Biochemist: The target is a bacterial PTS EIIA type-4 domain-containing protein: MKRKFLIGSHGRLASGLQSSIDILAGMGQALETIDAYVDDSDYTSQIDDFIAGVAADEQGLIFTDLLGGSVNQKMVTAVMNSGKDNIFLITNSNLATLLSLVFLKPGEALTKDEIVTVINESQVQLVDLVPETNSEDDFFD

The starting antibody Fv, numbered sequentially along each chain (HC heavy, LC light), is: VH: EVQLVESGGGLVKPGGSLKLSCAASGFTFSYYWMSWVRQTPEKRLEWVAMIMVIMGLKYYPDSVKGRFTISRDNAKNTLYLQMSSLRSEDTAMYYCARNKPYGAFDYWGQGTLVTVSS VL: DIQMTQSPASQSASLGESVTITCLASQTVSKNLAWYQQKPGKSPQLLIYAIDKLADGVPSRFSGSGSGTKFSFKISSLQAEDFVSYYCQQGYGFRYTFGGGTKLEIK

Modelled complex:
């Protein structure tokens, strides 16, 4: 089953995420991107075209930058108006979640439970920074 | 200096199982995606498994999918390849390799030989 | 799967000459194209990644070029240690594939 991907953002976050995926996996150009508000162009027709391009035997995944932001709201409205049940919408997107979902089970449809599991396992994390010490010093800390 | 040292190769019958190990040193193992790449007696190079750092996601070509399982133990700096349902075409030198951006492999071990023969 | 057609399979040349090896991908691989050297009895060593970037410590007589589906690897001013085998490799979509190899032999 073919999956199709759209990333939408305020500013160039969408194309930035695409660029990072291309460096990591070489498939950046398979991802459609909308860098909203970088010029005066109207991006809503691109949303509609993406949704229309998801065939009944395909799956669409849409990623947006901020829950409740204008890009996210326009995507929600467009997906709901389409009546399609084969499109998932993910928001507050980060590179770890995007990379994981794009490459999970290639050629197979993802379930809601699989998407939620990936999201929960790819959250932003605080790295625990511990000063480097000699091994003898480690014994006394 | 980066070092990758494979072990666990040997002679095995068709249908058998074997587990390879790769001991890593000289770099922070837990930060790197790792792969197994094999070289057949005809000198063809074939990638057979990759494991990511984030999420531990695992990737295989169709030729070994369902028969091979890659895994890692970051506490022991060790990469593994569990092979099952082995076939004669799995006979090869198996290399542990470190993944690099742009899909390359920048360091390779010396290899461990797996021979599948009756 | 992306097929990598590497040519020639074998090439003879003399010291100081230049040689070019080509790889043809069955579809675009973006910039995810690498070249390896393999000496007899040793593992492969990365020479070039991202089409044209030299790996650390690799002499400047090695170079790579190409785009889309057609890629070239060149050795200028051949040295005695260069008469070994070479492989291309694509890294698109985590389904890595290698060319069939080129054995470079001294005339």
């Amino acid at each position: 089953m073919k999956r199709k991907f759209l990333i939408g953002s305020h500013g160039r976050l969408a194309s930035g995420l695409q660029s990072s995926i291309d460096i990591l996996a070489g498939m950046g150009q398979a991802l459609e991107t909308i860098d909203a508000y970088v010029d005066d162009s109207d991006y809503t027709s691109q949303i509609d075209d993406f949704i229309a391009g998801v065939a009944a035997d395909e799956q669409g995944l849409i990623f947006t930058d901020l829950l409740g932001g204008s890009v996210n709201q326009k995507m929600v409205t467009a997906v709901m108006n389409s009546g399609k049940d084969n499109i998932f919408l993910i928001t507050n997107s980060n590179l770890a979640t995007l990379l994981s979902l794009v490459f999970l089970k290639p050629g197979e449809a993802l379930t809601k439970d699989e998407i939620v599991t990936v999201i929960n396992e790819s959250q932003v994390q605080l790295v625990d920074l511990v000063p480097e010490t000699n091994s003898e010093d480690d014994f006394f800390d | 200096e980066v070092q990758l040292v494979e072990s666990g190769g040997g002679l095995v019958k068709p249908g058998g199982s074997l587990k390879l190990s790769c001991a890593a040193s000289g770099f922070t193992f837990s930060y790197y995606w790792m792969s197994w790449v094999r070289q057949t007696p005809e000198k063809r190079l074939e990638w057979v498994a990759m494991i990511m750092v984030i999420m531990g996601l695992k990737y295989y070509p169709d030729s070994v999918k369902g028969r091979f399982t890659i895994s890692r133990d970051n506490a022991k700096n060790t990469l593994y390849l569990q092979m099952s349902s082995l076939r004669s075409e799995d006979t090869a030198m198996y290399y542990c390799a470190r993944n690099k951006p742009y899909g390359a492999f920048d360091y390779w071990g010396q290899g461990t030989l797996v021979t599948v023969s009756s | 799967d992306i097929q990598m057609t590497q040519s020639p399979a074998s090439q003879s040349a003399s010291l100081g000459e230049s040689v070019t090896i080509t790889c043809l991908a069955s579809q675009t691989v973006s910039k995810n194209l690498a070249w390896y050297q393999q000496k007899p009895g040793k593992s492969p060593q990365l020479l070039i990644y991202a089409i044209d970037k030299l790996a650390d410590g690799v002499p400047s007589r090695f170079s790579g070029s190409g785009s889309g589906t057609k890629f070239s690897f060149k050795i200028s001013s051949l040295q005695a240690e260069d008469f070994v085998s070479y492989y291309c490799q694509q890294g698109y979509g985590f389904r890595y594939t290698f060319g069939g190899g080129t054995k470079l032999e001294i005339k």

Structural biologist: The structures and effects discussed here are computed predictions, plausible but never confirmed by measurement.

Biochemist: The first mutant combines HC L57E and P101A with LC S30P and F94R. What do the original residues touch?

Structural biologist: HC Leu57 rests on target Ser100, and HC Pro101 grazes Ile23. LC Ser30 hydrogen-bonds to target Asp22 and meets Gly26, while LC Phe94 lies against Ala25 and Phe103. The combination is predicted to impair binding greatly. No reliable pose emerges; putting charge beside nonpolar surface may contribute.

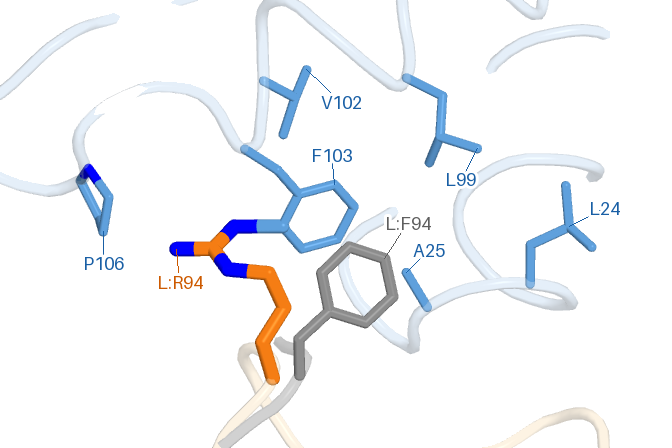
LC F94R near target Ala25 and Phe103, with the old side chain gray, the new one orange and target residues blue. Throughout, dashed lines are the polar contacts of just the one model drawn; the text counts only contacts that most of the models share.

Biochemist: What about HC I54L and Y102L with LC N32Y and Y92M?

Structural biologist: HC Ile54 touches target Ala96, and HC Tyr102 holds Ile23 through packing and a backbone hydrogen bond. LC Asn32 skims target Asp22, Ile23, Ala25 and Gly26; LC Tyr92 covers Gly26 and Met27. Predicted binding is severely impaired. The placement is too uncertain to blame any one edit.

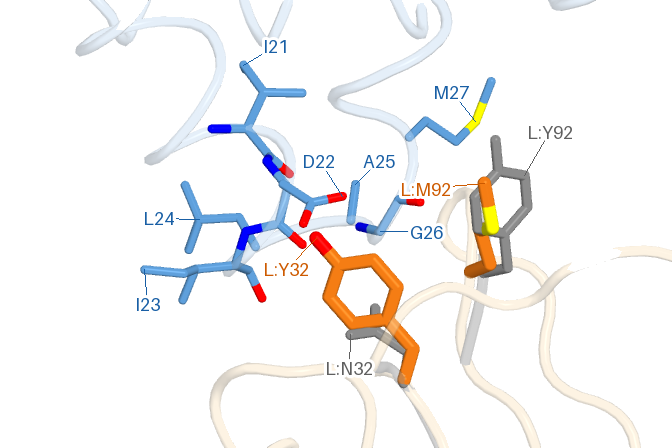
LC N32Y and Y92M, overlaid on the parent's pose, beside target Ile21 through Met27.

Biochemist: And LC N32D with Y92F, at those same two LC sites?

Structural biologist: This pair is predicted to impair binding, again without a dependable pose. The new aspartate might be repelled by target Asp22.

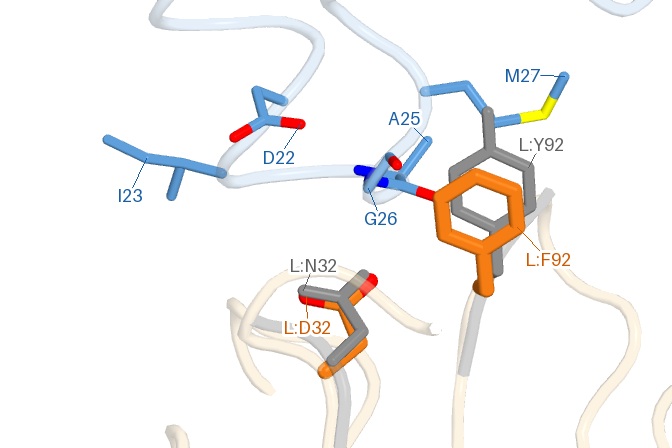
LC N32D and Y92F near target Asp22, Gly26 and Met27.

Biochemist: What does LC N32Q do alone, given how lightly the asparagine touches?

Structural biologist: It is predicted to improve binding greatly, and this mutant becomes the parent. LC Gln32 settles against target Ala25 and Gly26. Its extra methylene probably closes a gap while keeping an uncharged amide.

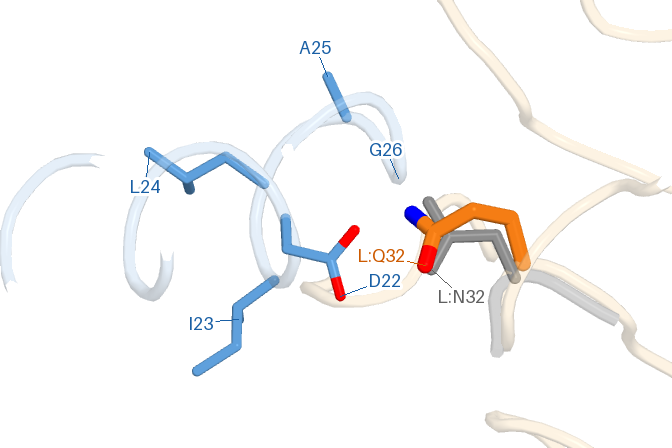
LC N32Q beside target Asp22 through Gly26.

Biochemist: Does LC Y92T matter, removing the ring over target Gly26 and Met27?

Structural biologist: Predicted binding is essentially unchanged, so the parent stays. Threonine keeps only the Met27 contact, while LC Gln32 gains a hydrogen bond to the backbone of target Asp22, perhaps compensating.

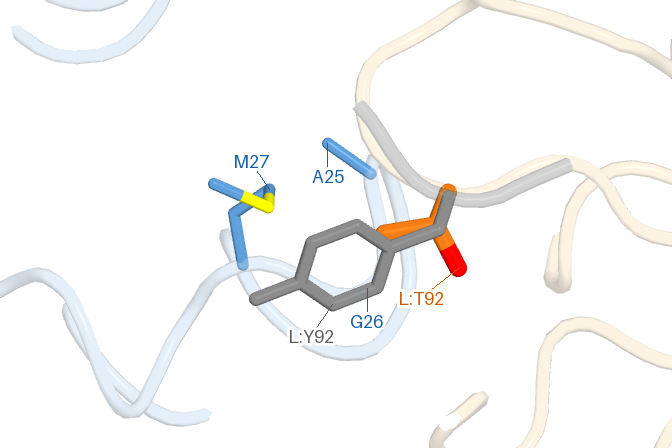
LC Y92T near target Gly26 and Met27.

Biochemist: HC Met55 lies against target Val118 and Glu121. How does M55L fare?

Structural biologist: No real change is predicted, and it isn't kept. Leucine reaches the same helical residues, so either nonpolar side chain seems adequate.

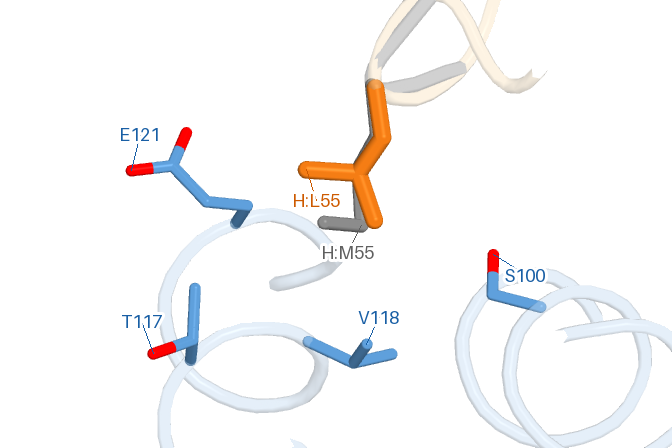
HC M55L beside target Val118 and Glu121.

Biochemist: Next come HC Y59N and P101A with LC S30D and G91A.

Structural biologist: HC Tyr59 packs against target Phe103 and hydrogen-bonds to its backbone. HC Pro101 grazes target Ile23, LC Ser30 meets Gly26, and LC Gly91 brushes Ala25. The set is predicted to impair binding. Both alanines remain marginal, and HC Asn59 loses steady contact. LC Asp30 bonds to the backbone of target Met27 but sits near Asp22, so repulsion and lost packing are both suspects.

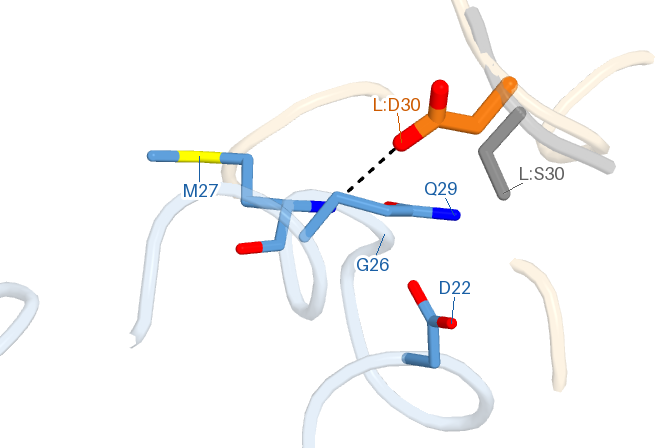
LC S30D near target Asp22, Gly26 and Met27.

Biochemist: What about HC L57Y with LC G93A?

Structural biologist: HC Leu57 rests on target Ser100, and LC Gly93 makes a backbone-to-backbone hydrogen bond with Ala25. Together the edits are predicted to impair binding. Both interactions survive, and the alanine adds target Met27, but HC Met55 shifts from target Val118 to Ser122. Added bulk may displace that loop.

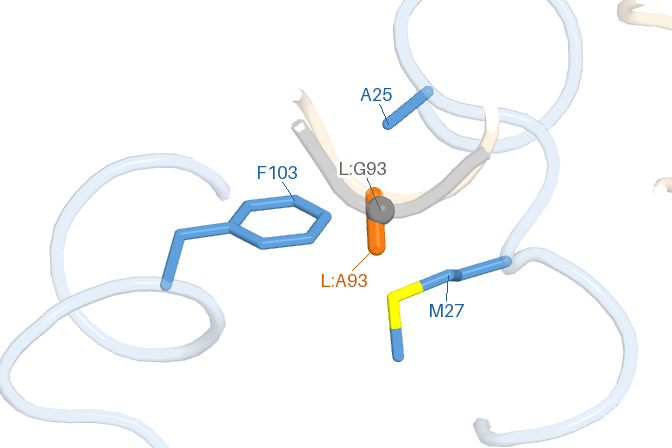
LC G93A near target Ala25, Met27 and Phe103.

Biochemist: And HC L57I alone, at that Ser100 contact?

Structural biologist: It too is predicted to impair binding. Isoleucine touches target Leu104 as well as Ser100, so the contacts don't explain the loss. Branching near the backbone may fit poorly.

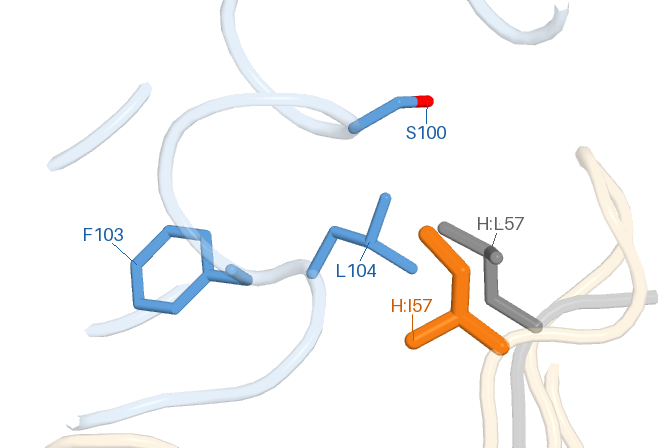
HC L57I beside target Ser100, Phe103 and Leu104.

Biochemist: Suppose HC M55L and P101S join LC Q32N and Y92T?

Structural biologist: HC Met55 meets target Val118 and Glu121, and HC Pro101 grazes Ile23; LC Gln32 and Tyr92 together cover target Ala25 through Met27. Binding is predicted to be impaired. LC Asn32 returns to glancing contacts. That reversal is the likeliest cause, since M55L and Y92T are each neutral alone, though P101S isn't isolated.

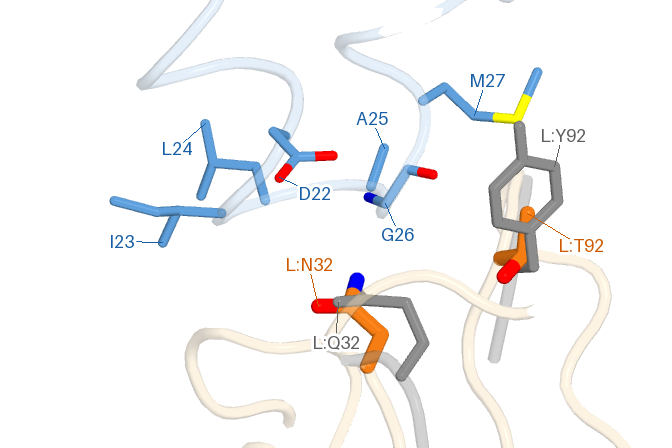
LC Q32N and Y92T beside target Asp22 through Met27.

Biochemist: How about HC G56N with Y59L?

Structural biologist: HC Gly56 has no steady contact, while HC Tyr59 holds target Phe103. The pair is predicted to improve binding and becomes the parent. HC Asn56 stays off the target, and HC Leu59 trades Phe103 for target Pro106. HC Ile54 gains target Leu99, HC Leu57 gains Leu104, and LC Phe94 gains Leu24. Broader nonpolar packing may outweigh the lost hydrogen bond, though neither edit can be credited separately.

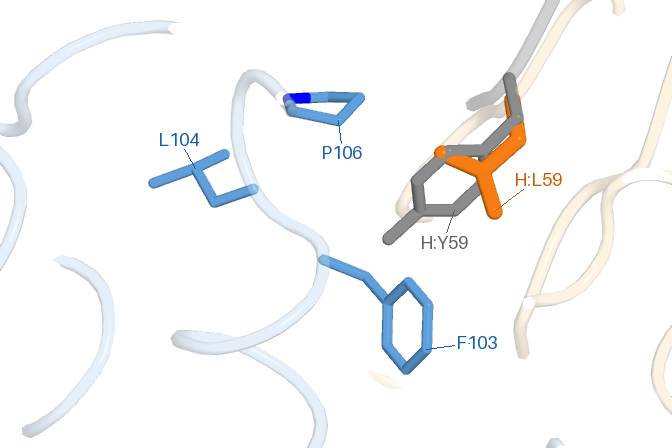
HC Y59L near target Phe103, Leu104 and Pro106.

Biochemist: What happens with HC Y102A and LC F94M?

Structural biologist: HC Tyr102 holds target Ile23, and LC Phe94 now spans Leu24, Ala25, Leu99 and Phe103. A large impairment of binding is predicted. Alanine keeps the backbone bond but loses the packing, and methionine misses both leucines. Removing the rings probably leaves hydrophobic surface poorly covered.

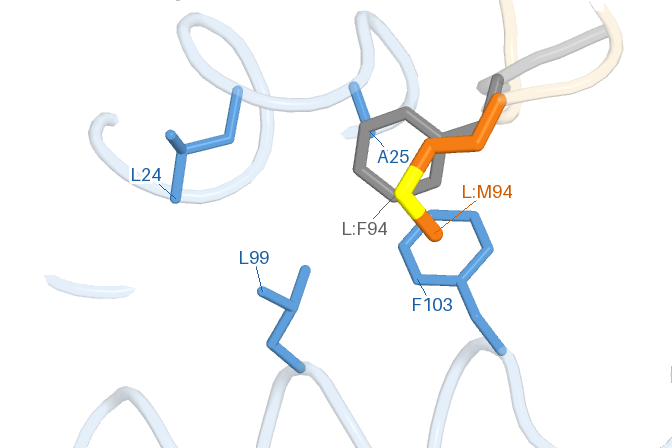
LC F94M near target Leu24, Ala25, Leu99 and Phe103.

Biochemist: And HC L57M and L59Y with LC V29I and Y92T?

Structural biologist: HC Leu57 now touches target Ser100, Phe103 and Leu104, and HC Leu59 meets Pro106. LC Val29 has no stable contact; LC Tyr92 covers target Gly26 and Met27. This mutant is predicted to improve binding and takes over as parent. HC Met57 keeps Ser100 and Leu104, HC Tyr59 regains its hold on Phe103, and LC Thr92 keeps Met27. LC Ile29 stays clear, and LC Gln32 bonds to the backbone of target Asp22. The added hydrogen bonds may offset some lost packing, but the credit can't be divided.

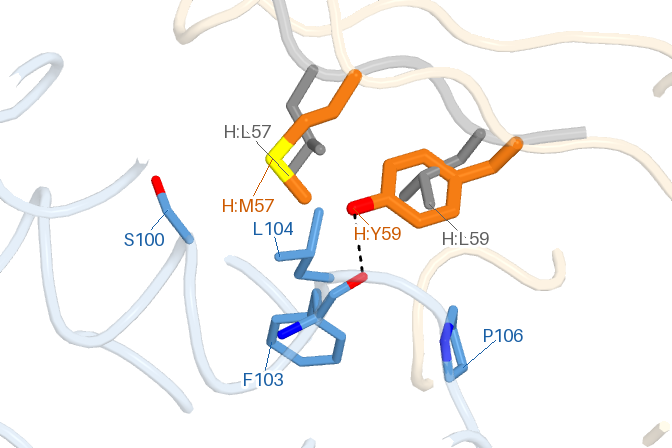
HC L57M and L59Y beside target Ser100, Phe103, Leu104 and Pro106.

Biochemist: HC Y102F removes the hydroxyl from the ring on target Ile23. Does that count?

Structural biologist: Predicted binding holds about level, and the parent stays. The packing and backbone bond persist, suggesting that the hydroxyl is dispensable.

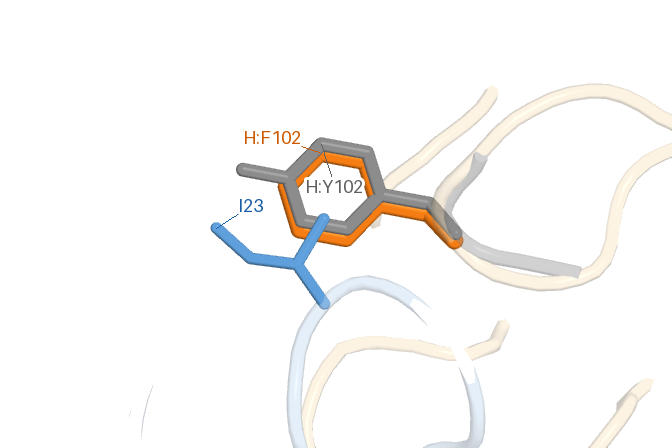
HC Y102F against target Ile23.

Biochemist: What about HC Y59G and Y102R, replacing the tyrosines on target Phe103 and Ile23?

Structural biologist: They are predicted to impair binding sharply. Arginine keeps Ile23 and forms a salt bridge with target Asp22, but glycine makes no steady contact. HC Met52 loses target Leu99, and LC Gln32 loses its backbone bonds to target Asp22 and Ile23. The salt bridge apparently can't repay those losses.

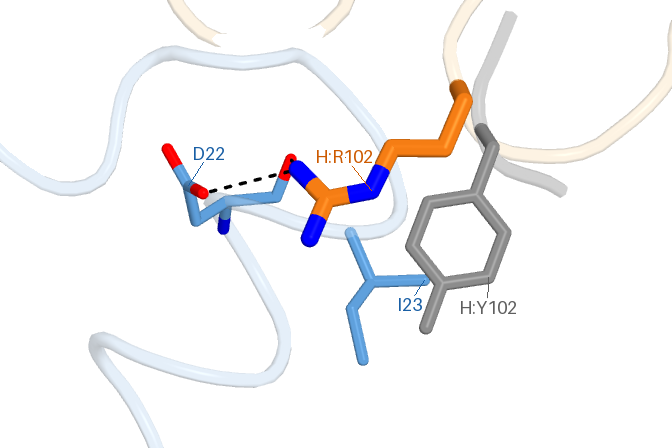
HC Y102R beside target Asp22 and Ile23.

Biochemist: And HC M57D with Y59V, where the parent covers target Ser100, Phe103 and Leu104?

Structural biologist: Here binding is predicted to be greatly impaired. Aspartate hydrogen-bonds to Ser100 but gives up the packing, valine loses steady contact, and HC Met52 again leaves target Leu99. Short side chains probably leave this greasy patch uncovered.

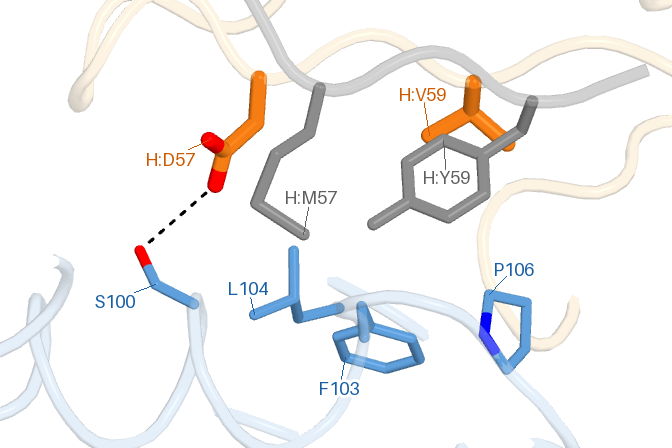
HC M57D and Y59V near target Ser100, Phe103, Leu104 and Pro106.

Biochemist: Which design comes out best overall?

Structural biologist: The one carrying HC G56N and L57M with LC V29I, N32Q and Y92T. Its modelled interface is confident, and it is predicted to improve binding greatly over the start: VH: EVQLVESGGGLVKPGGSLKLSCAASGFTFSYYWMSWVRQTPEKRLEWVAMIMVIMNMKYYPDSVKGRFTISRDNAKNTLYLQMSSLRSEDTAMYYCARNKPYGAFDYWGQGTLVTVSS VL: DIQMTQSPASQSASLGESVTITCLASQTISKQLAWYQQKPGKSPQLLIYAIDKLADGVPSRFSGSGSGTKFSFKISSLQAEDFVSYYCQQGTGFRYTFGGGTKLEIK

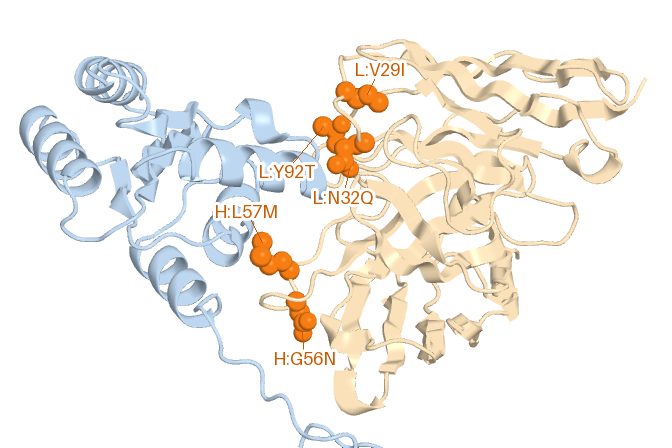
The final complex, with the target pale blue, the binder pale orange and side chains changed from the start as orange spheres.

Biochemist: So what does this target want?

Structural biologist: The predictions favor nonpolar cover edged with hydrogen bonds to the target's backbone. Glutamine at LC 32, reaching target Asp22 through Gly26, is the clearest gain. They favor aromatic rings at HC 102, on target Ile23, and LC 94, on Ala25 and Phe103, with LC Gly93 bonding to Ala25. HC Trp33, Met52 and Ile54 cover target Leu24, Leu99 and Ala96, though none is varied alone. Methionine or leucine suits HC 55 and 57, tyrosine or leucine suits HC 59, and LC 92 tolerates threonine.

They disfavor isoleucine at HC 57 and, judging from combined edits, acids there or near target Asp22, small residues at HC 59, and replacing the rings at HC 102 or LC 94.